The binder covers a largely helical face of a BON domain-containing protein from the Sinorhizobium/Ensifer group, along with a neighbouring loop. It is a nanobody of 126 residues, with three variable loops (CDR1 to CDR3) set on a framework. None of the structures or effects described here has been tested experimentally; all are model-based predictions.

Target sequence: MFGLTFASHTTSQRYDIVGVMAVTTAIAYCENLTEIDISVTHERGVIYLDGVVPSITAWEEAQKVANEVTGSPIRNRLRVAS

Starting binder: EVQLVESGGGLVQPGGSLRLSCAASGRTSSIKIMAWFRQAPGQEREFVAGIILIGGSTLYADSVRGRFTNSRDNSKNTLYLQMNSLRAEDTAVYYCAALALPEEGSEKRRVFYFYWGQGTLVTVSS

Predicted complex (target, then binder):
């Protein structure tokens, strides 16, 4: 059984929303992120992360988790709360 | 293995409604996302609607937003697509898809596996 990985520059528009769902799901199953409201959207083959996280560690975990489940470029716009 | 069986396709007039069903069986606990795709003759298969099973969030293609509603019966592992205000351009074979995550082990990478149903034809014609 083979997994699905999204290419960033091909016919990816038809599957951009699947990438959003995959990243959203992966974040939802990450215990360190379950209390954090992270918005996942897509535009032109790029997946965007938006919201406020409590630490740089959470910022980095969100990036890592998103990269694990999709081949699409990730633009991490999360802000670390001060 | 996951098996998906679609039903509910048919012939309908423009402006009409139709409800599609997709029954999932097999290793359904691995399924994290269920979705509908469609393919018109001569076109590539395109996303229509999806539901993230944890939390129940739904997403829609722009072309169907406001007209189609994706829902799931949690007790039956069945995905539904309520299609209202149907148009000729909605004519296509509609496919159910399930995306599953493999069981986590020593691997550091998660990859979704796609499972597809056989499709059900929807024809919107005068």
């Amino acid at each position: 059984m083979f997994g699905l990985t999204f290419a960033s520059h091909t016919t990816s528009q038809r599957y951009d929303i699947v990438g959003v769902m995959a990243v959203t799901t992966a974040i939802a199953y990450c215990e360190n992120l379950t209390e954090i409201d992270i918005s996942v959207t897509h535009e032109r083959g790029v997946i965007y992360l938006d919201g406020v996280v409590p630490s740089i560690t959470a910022w980095e975990e969100a990036q890592k988790v998103a990269n694990e489940v999709t081949g699409s470029p990730i633009r991490n716009r999360l802000r670390v709360a001060s | 293995e996951v098996q998906l069986v679609e039903s509910g396709g048919g012939l309908v007039q423009p402006g009409g409604s139709l409800r599609l069903s997709c029954a999932a069986s097999g290793r359904t606990s691995s399924i994290k996302i269920m979705a509908w795709f469609r393919q018109a003759p001569g076109q590539e298969r395109e996303f229509v609607a999806g539901i993230i099973l944890i939390g129940g969030s739904t997403l829609y293609a722009d072309s169907v937003r406001g007209r189609f509603t994706n829902s799931r019966d949690n007790s039956k592992n069945t995905l539904y697509l309520q299609m209202n205000s149907l148009r000729a351009e909605d004519t296509a074979v509609y496919y159910c898809a399930a995306l599953a995550l493999p069981e986590e082990g020593s691997e550091k990478r998660r990859v979704f596996y796609f499972y597809w149903g056989q499709g059900t034809l929807v024809t919107v014609s005068s």

Numbering runs sequentially along each chain and follows no antibody scheme. At the outset, the binder lies across a mostly nonpolar strip of the target that includes I17, M21, A22, T25, Y29 and V69, while its framework meets the target's R14 and Y15. Each step applies several mutations to the best design so far, called the template. Mutated residues always belong to the binder, and the residues they touch belong to the target.

## Step 1: I33V, F112W, Y115W

In CDR1, I33 rests on M21. In CDR3, F112 lies against A22, T25 and V69, while Y115 has no lasting contact. Following I33V, F112W and Y115W, predicted affinity decreases relative to the template. The variant cannot be placed reliably on the target, so its contacts are unknown. A shorter side chain at 33 or a larger ring at 112 may spoil the fit.

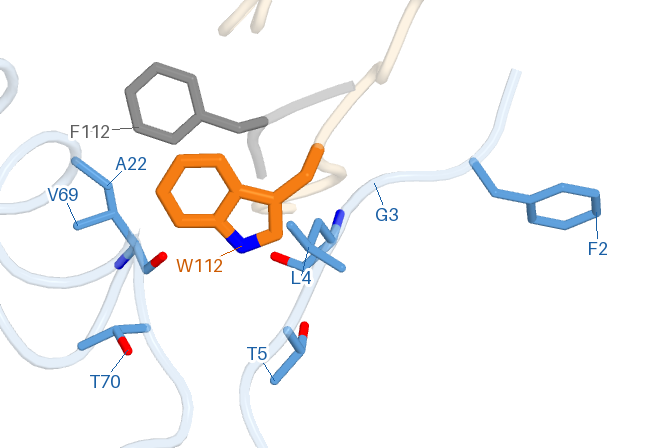
F112W overlaid on the template's pose near target A22 and V69, with the old side chain gray, the new one orange and target residues blue. Dashes in these pictures mark polar contacts in a single prediction; a bond that most other predictions lack is treated as absent in the text.

## Step 2: K32M, I33K, F112I

K32 in CDR1 leans on T25 and Y29, I33 on M21, and F112 on A22, T25 and V69. The predicted affinity conferred by K32M, I33K and F112I trails that of the template by a wide margin. No dependable binding geometry emerges. Placing a charge beside nonpolar M21 and removing the ring at 112 are both plausible costs.

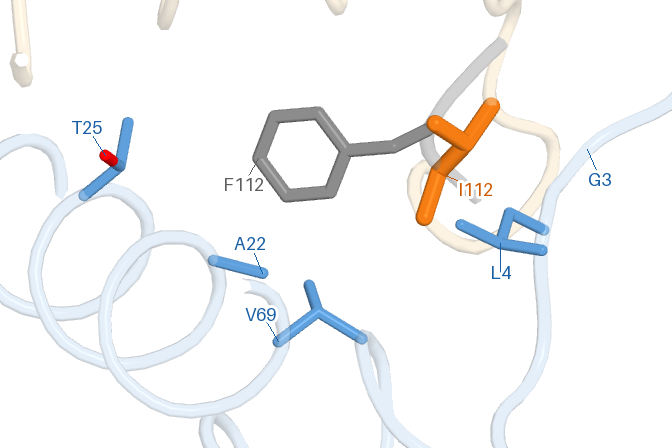
F112I overlaid on the template's pose, with target A22, T25 and V69.

## Step 3: L99K, V111A, F112V

All these positions lie in CDR3, where L99 grazes V18, V111 meets L4, and F112 covers A22, T25 and V69. The L99K, V111A, F112V variant is predicted to bind much worse. Its position on the target is uncertain, but the smaller side chains presumably bury less nonpolar surface, and lysine is a poor partner for V18.

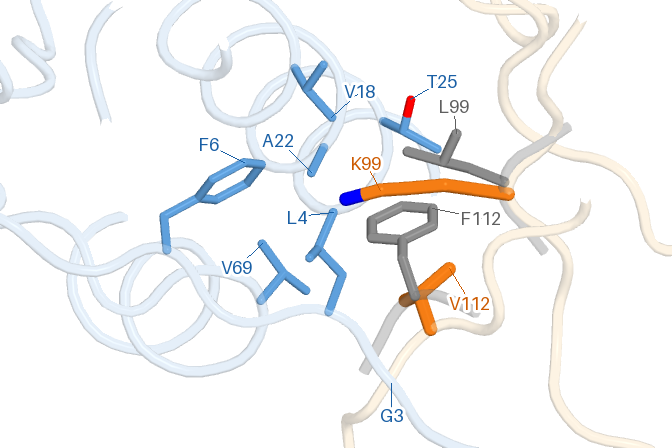
F112V and L99K overlaid on the template's pose, with target V18, A22, T25 and V69.

## Step 4: I52L, I54E, V111F

In CDR2, I52 contacts M21 and T24, and I54 contacts A28 and Y29; V111 sits against L4. Together, I52L, I54E and V111F are predicted to be strongly destabilizing for binding. The model finds no convincing arrangement. Glutamate may be costly to bury against A28 and Y29, although the other mutations could matter as much.

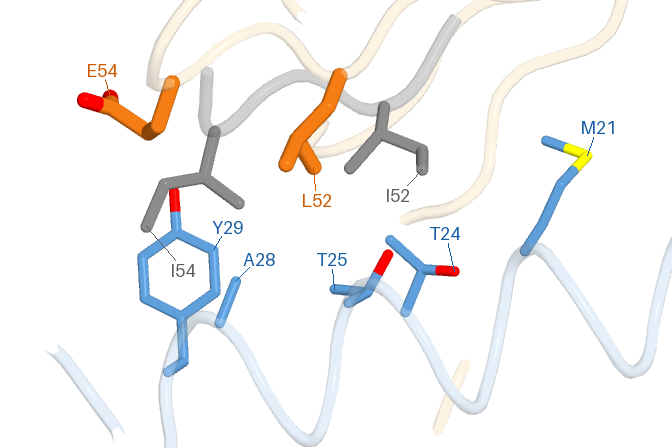
I52L and I54E beside target M21, T24, A28 and Y29.

## Step 5: I54M, S57Q, E107K

I54 touches A28 and Y29, whereas S57 in CDR2 and E107 in CDR3 make no persistent contact. Following I54M, S57Q and E107K, the complex shows improved binding in the model, and this variant becomes the template.

M54 keeps the contact with Y29, Q57 brushes T24, and K107 remains free of the target. The binder's unchanged R109 now lies against target E68. Flexible methionine may suit the tyrosine ring, and the charge reversal at 107 may help CDR3 approach the acidic E68, but no mutation can be credited alone.

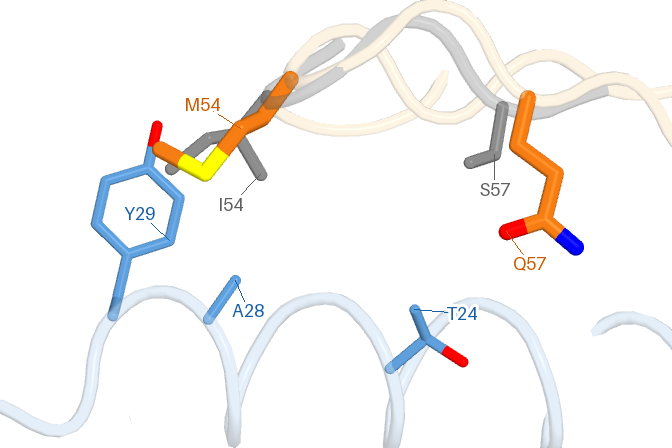
I54M and S57Q beside target T24, A28 and Y29.

## Step 6: G50W, L59W, R110K

In CDR2, G50 just reaches M21, and L59 rests on I17 and M21. R110 in CDR3 forms a salt bridge with E68, close to the like charge of K64. With G50W, L59W and R110K, predicted affinity decreases sharply from that of the template.

The binder shifts, with W50 pressing on M21 and T24 while W59 only skims T24 and K110 only skims Y29. The salt bridge is gone, and in the framework F37 loses target Y15 and F47 loses target V18 and M21. The tryptophans probably lever the framework away from the surface.

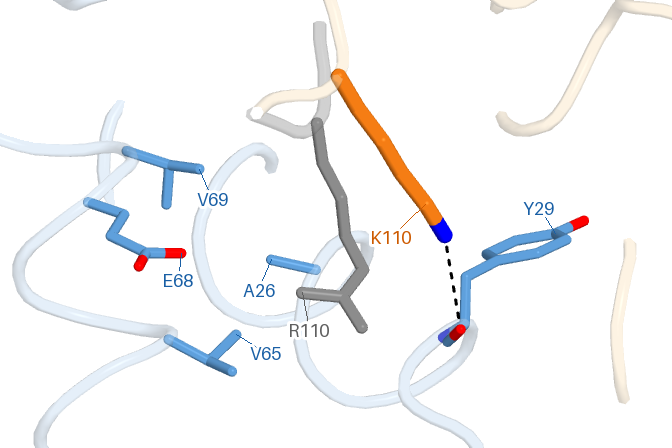
R110K with target Y29, E68 and V69.

## Step 7: G50Y, R109G, F114V

G50 lightly touches M21, R109 lies against E68, and F114 in CDR3 grazes V18. The modelled affinity conferred by G50Y, R109G and F114V falls far short of the template's. No reliable placement is found. Tyrosine may crowd M21, while glycine removes the side chain that met E68 and could loosen the loop.

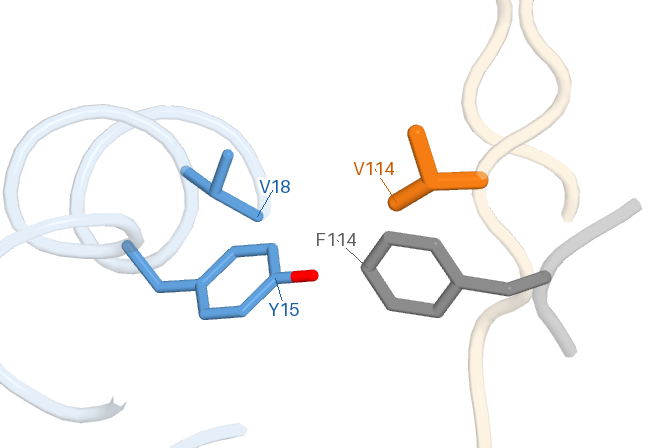
F114V beside target Y15 and V18.

## Step 8: I52M, R109N, F112W

I52 sits on M21 and T24, R109 on E68, and F112 on A22, T25 and V69. The I52M, R109N, F112W variant is expected to bind far worse than the template.

M52 keeps the same partners, but N109 has no stable contact. W112 retains A22 and T25, exchanges V69 for F6, and makes a backbone-to-backbone hydrogen bond with L4. These new contacts near the target's N-terminus seem not to compensate for those lost at E68 and V69.

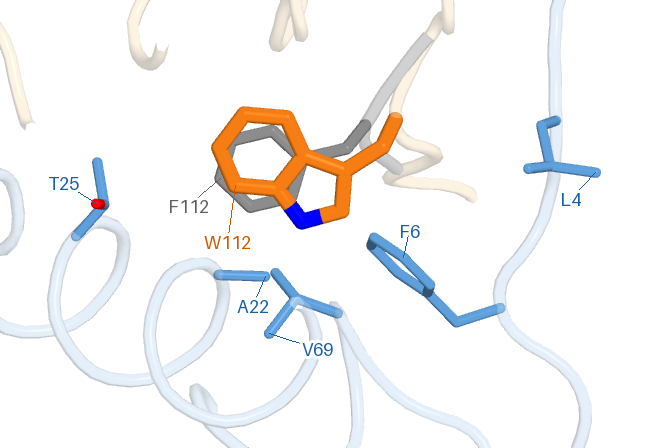
F112W among target L4, F6, A22, T25 and V69.

## Step 9: I52W, L59D, R109N

I52 and L59 both contact M21, also reaching T24 and I17 respectively, and R109 meets E68. The predicted verdict on I52W, L59D and R109N is strongly destabilizing. The bound arrangement is unresolved. Aspartate would be a poor match for nonpolar I17 and M21, and tryptophan may not fit beside it.

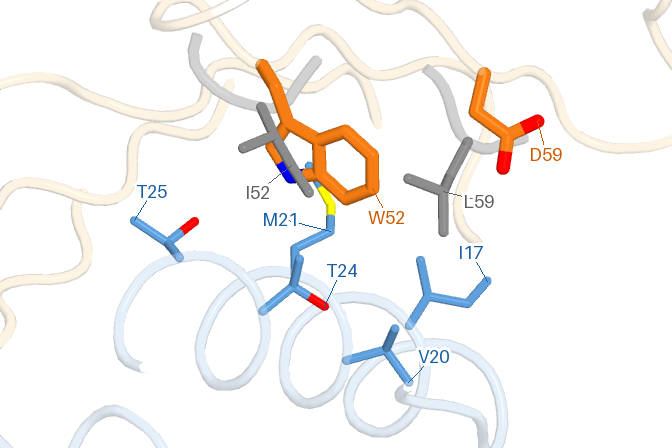
I52W and L59D with target I17, M21 and T24.

## Step 10: L59V, L99V, F112Y

L59 covers I17 and M21, L99 brushes V18, and F112 lies on A22, T25 and V69. Following L59V, L99V and F112Y, the complex shows greatly impaired binding in the model, with no trustworthy geometry. Although these mutations are conservative, valine has less reach than leucine, and tyrosine may bring a hydroxyl into a site with no partner for it.

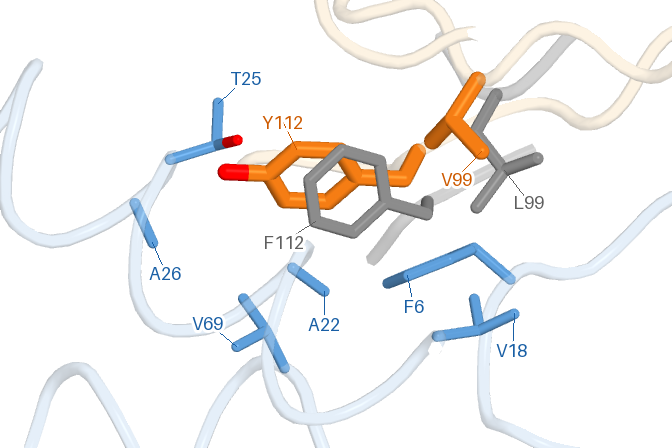
F112Y and L99V with target V18, A22, T25 and V69.

## Step 11: G50A, R109N, F112I

G50 lies at the edge of M21, R109 against E68, and F112 against A22, T25 and V69. After G50A, R109N and F112I, computed affinity drops steeply relative to the template. The binder has no well-defined position. Each of these sites has featured in earlier losses, so the cause cannot be narrowed to one.

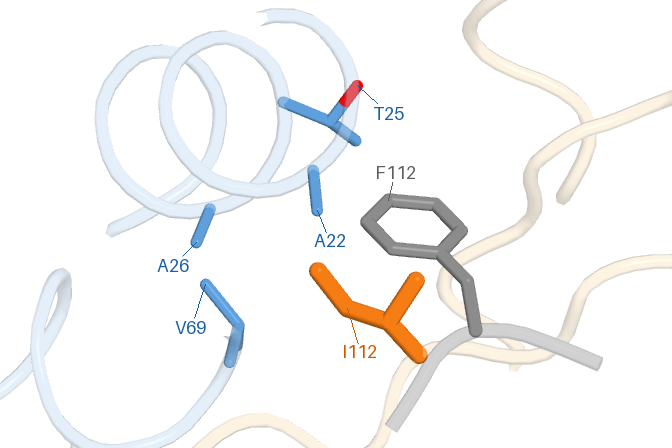
F112I with target A22, T25, A26 and V69.

## Step 12: G50L, R110Y, F112D

G50 grazes M21, R110 pairs with E68 near K64, and F112 occupies the patch of A22, T25 and V69. The predicted affinity conferred by G50L, R110Y and F112D trails that of the template.

The binder moves, and L50 settles on M21. D112 makes no lasting contact, while Y110 takes over A22, T25 and V69, adds A26, and bonds backbone to backbone with V69. The binder's K32 gains a backbone hydrogen bond to target Y29, and its I33 gains target T25. In the framework, F37 trades target Y15 and V18 for I17, which F47 loses. The arrival of another ring suggests that the patch favors an aromatic partner, and may explain why this loss is milder than most.

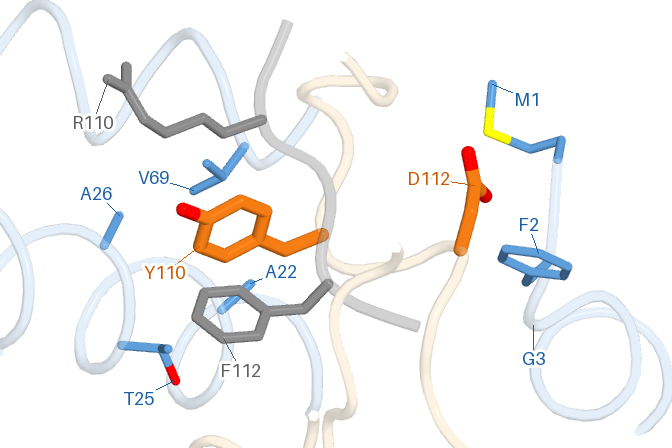
R110Y and F112D, with the old binder overlaid on the new pose, near target A22, T25, A26 and V69.

## Step 13: I52S, R110P, F114W

I52 rests on M21 and T24, R110 forms its salt bridge with E68, and F114 only brushes V18. The I52S, R110P, F114W variant is predicted to bind better, and it becomes the template.

The binder repositions. W114 lies against Y15 and V69 and hydrogen-bonds to the backbone of V69, P110 rests on Y29, and S52 keeps M21. The binder's I33 gains target A22, and its framework R45 meets target Q13 and bonds backbone to backbone with target R14. Packing is lost between binder F37 and target V18, binder F47 and target M21, and binder R109 and target E68.

Tryptophan offers both a broad ring and a hydrogen-bond donor, which plausibly anchors the new arrangement. Proline may stiffen CDR3 and serine may make room for the shift, so the credit belongs to the set.

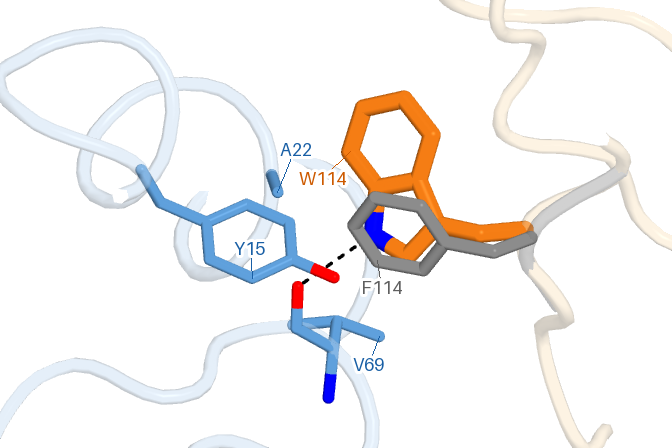
F114W, with the old binder overlaid on the new pose, beside target Y15, A22 and V69.

## Step 14: I33V, G55N, V111R

I33 now contacts M21 and A22, G55 in CDR2 has no regular partner, and V111 skims E68. In the model, I33V, G55N and V111R are together destabilizing for binding.

V33 touches M21 and T25, and the binder's M54 also gains T25, but neither N55 nor R111 engages the target. The framework's F37, E44 and R45 lose their packing on target Y15, R14 and Q13 respectively. That weakened hold on the loop may explain the result, though the contacts do not reveal which mutation causes it.

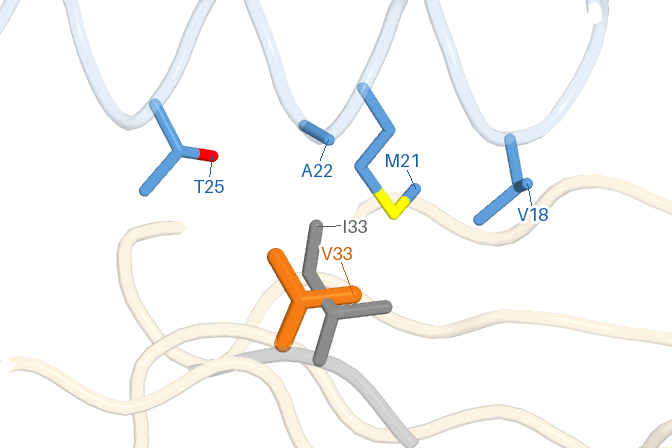
I33V with target M21, A22 and T25.

## Step 15: I51V, S52R, L99R

I51 in CDR2 grazes M21, S52 sits against it, and L99 now lies on A22 and V69. Following I51V, S52R and L99R, the complex is predicted to show severely impaired binding. No credible placement remains, probably because long, charged arginines fit badly at these nonpolar sites.

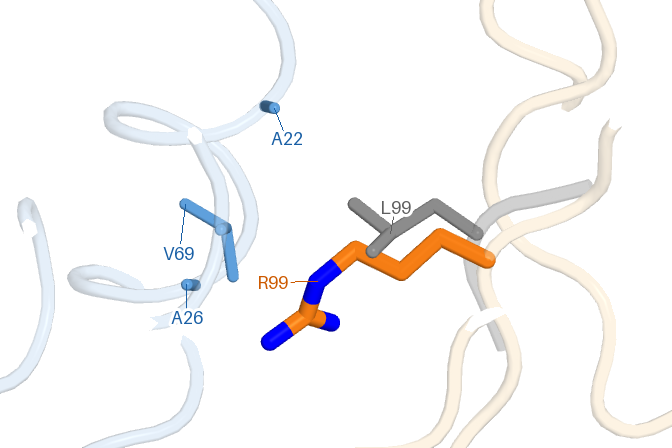
L99R overlaid on the template's pose, with target A22, A26 and V69.

## Step 16: L59Y, L99V, P110V

L59 contacts I17 and M21, L99 contacts A22 and V69, and P110 contacts Y29. With L59Y, L99V and P110V, expected affinity decreases greatly relative to the template. The model cannot settle on a bound arrangement. Tyrosine may be too large at 59, valine too short at 99, and the loop less well ordered without proline.

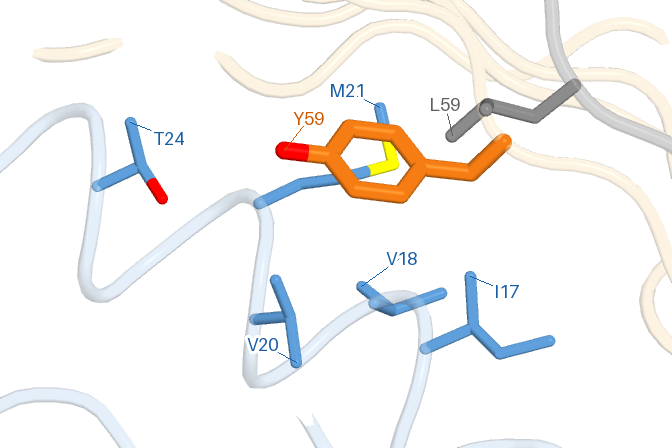
L59Y beside target I17, V18, M21 and T24.

## What the target asks of a binder

The best design is that of step 13, carrying I54M, S57Q and E107K from step 5 together with I52S, R110P and F114W. It is predicted to bind far better than the starting binder, with moderate confidence in its interface.

Final binder: EVQLVESGGGLVQPGGSLRLSCAASGRTSSIKIMAWFRQAPGQEREFVAGISLMGGQTLYADSVRGRFTNSRDNSKNTLYLQMNSLRAEDTAVYYCAALALPEEGSKKRPVFYWYWGQGTLVTVSS

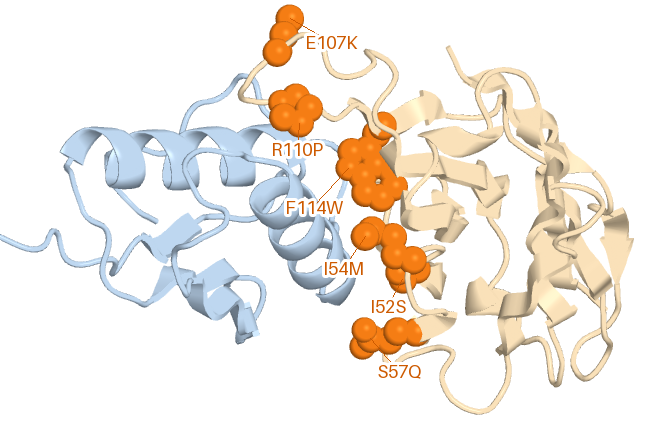
The whole final complex, with the target pale blue, the binder pale orange and the side chains that differ from the start as orange spheres.

The predictions favor close, mostly nonpolar coverage of the helical face. The binder's I33 and L59, with the small S52 and uncharged Q57, surround target M21, and its L99 covers target A22 and V69. Its K32, M54, L101, P110 and F112 gather at target Y29, with the F112 ring also lying on T25 and A26. Tryptophan at binder position 114 spans target Y15 and V69 and adds a hydrogen bond.

Polar interactions hold the edges. The framework's E44 and E46 form salt bridges with target R14, R45 and F47 bond to its backbone, and the aromatic F37 and F47 cover target Y15. At the other edge, the binder's R109 forms a salt bridge with target E68, despite the nearby K64.

The predictions favor keeping the binder's G50, I33, L59, L99, R109 and F112, since every variant that replaced any of them fared worse, even when the replacement was conservative. They weigh against added bulk near target M21, charges on the nonpolar strip, and changes that draw the framework off the target's loop. Because every mutation was made alongside others, these preferences are inferred from combinations and not established for single residues.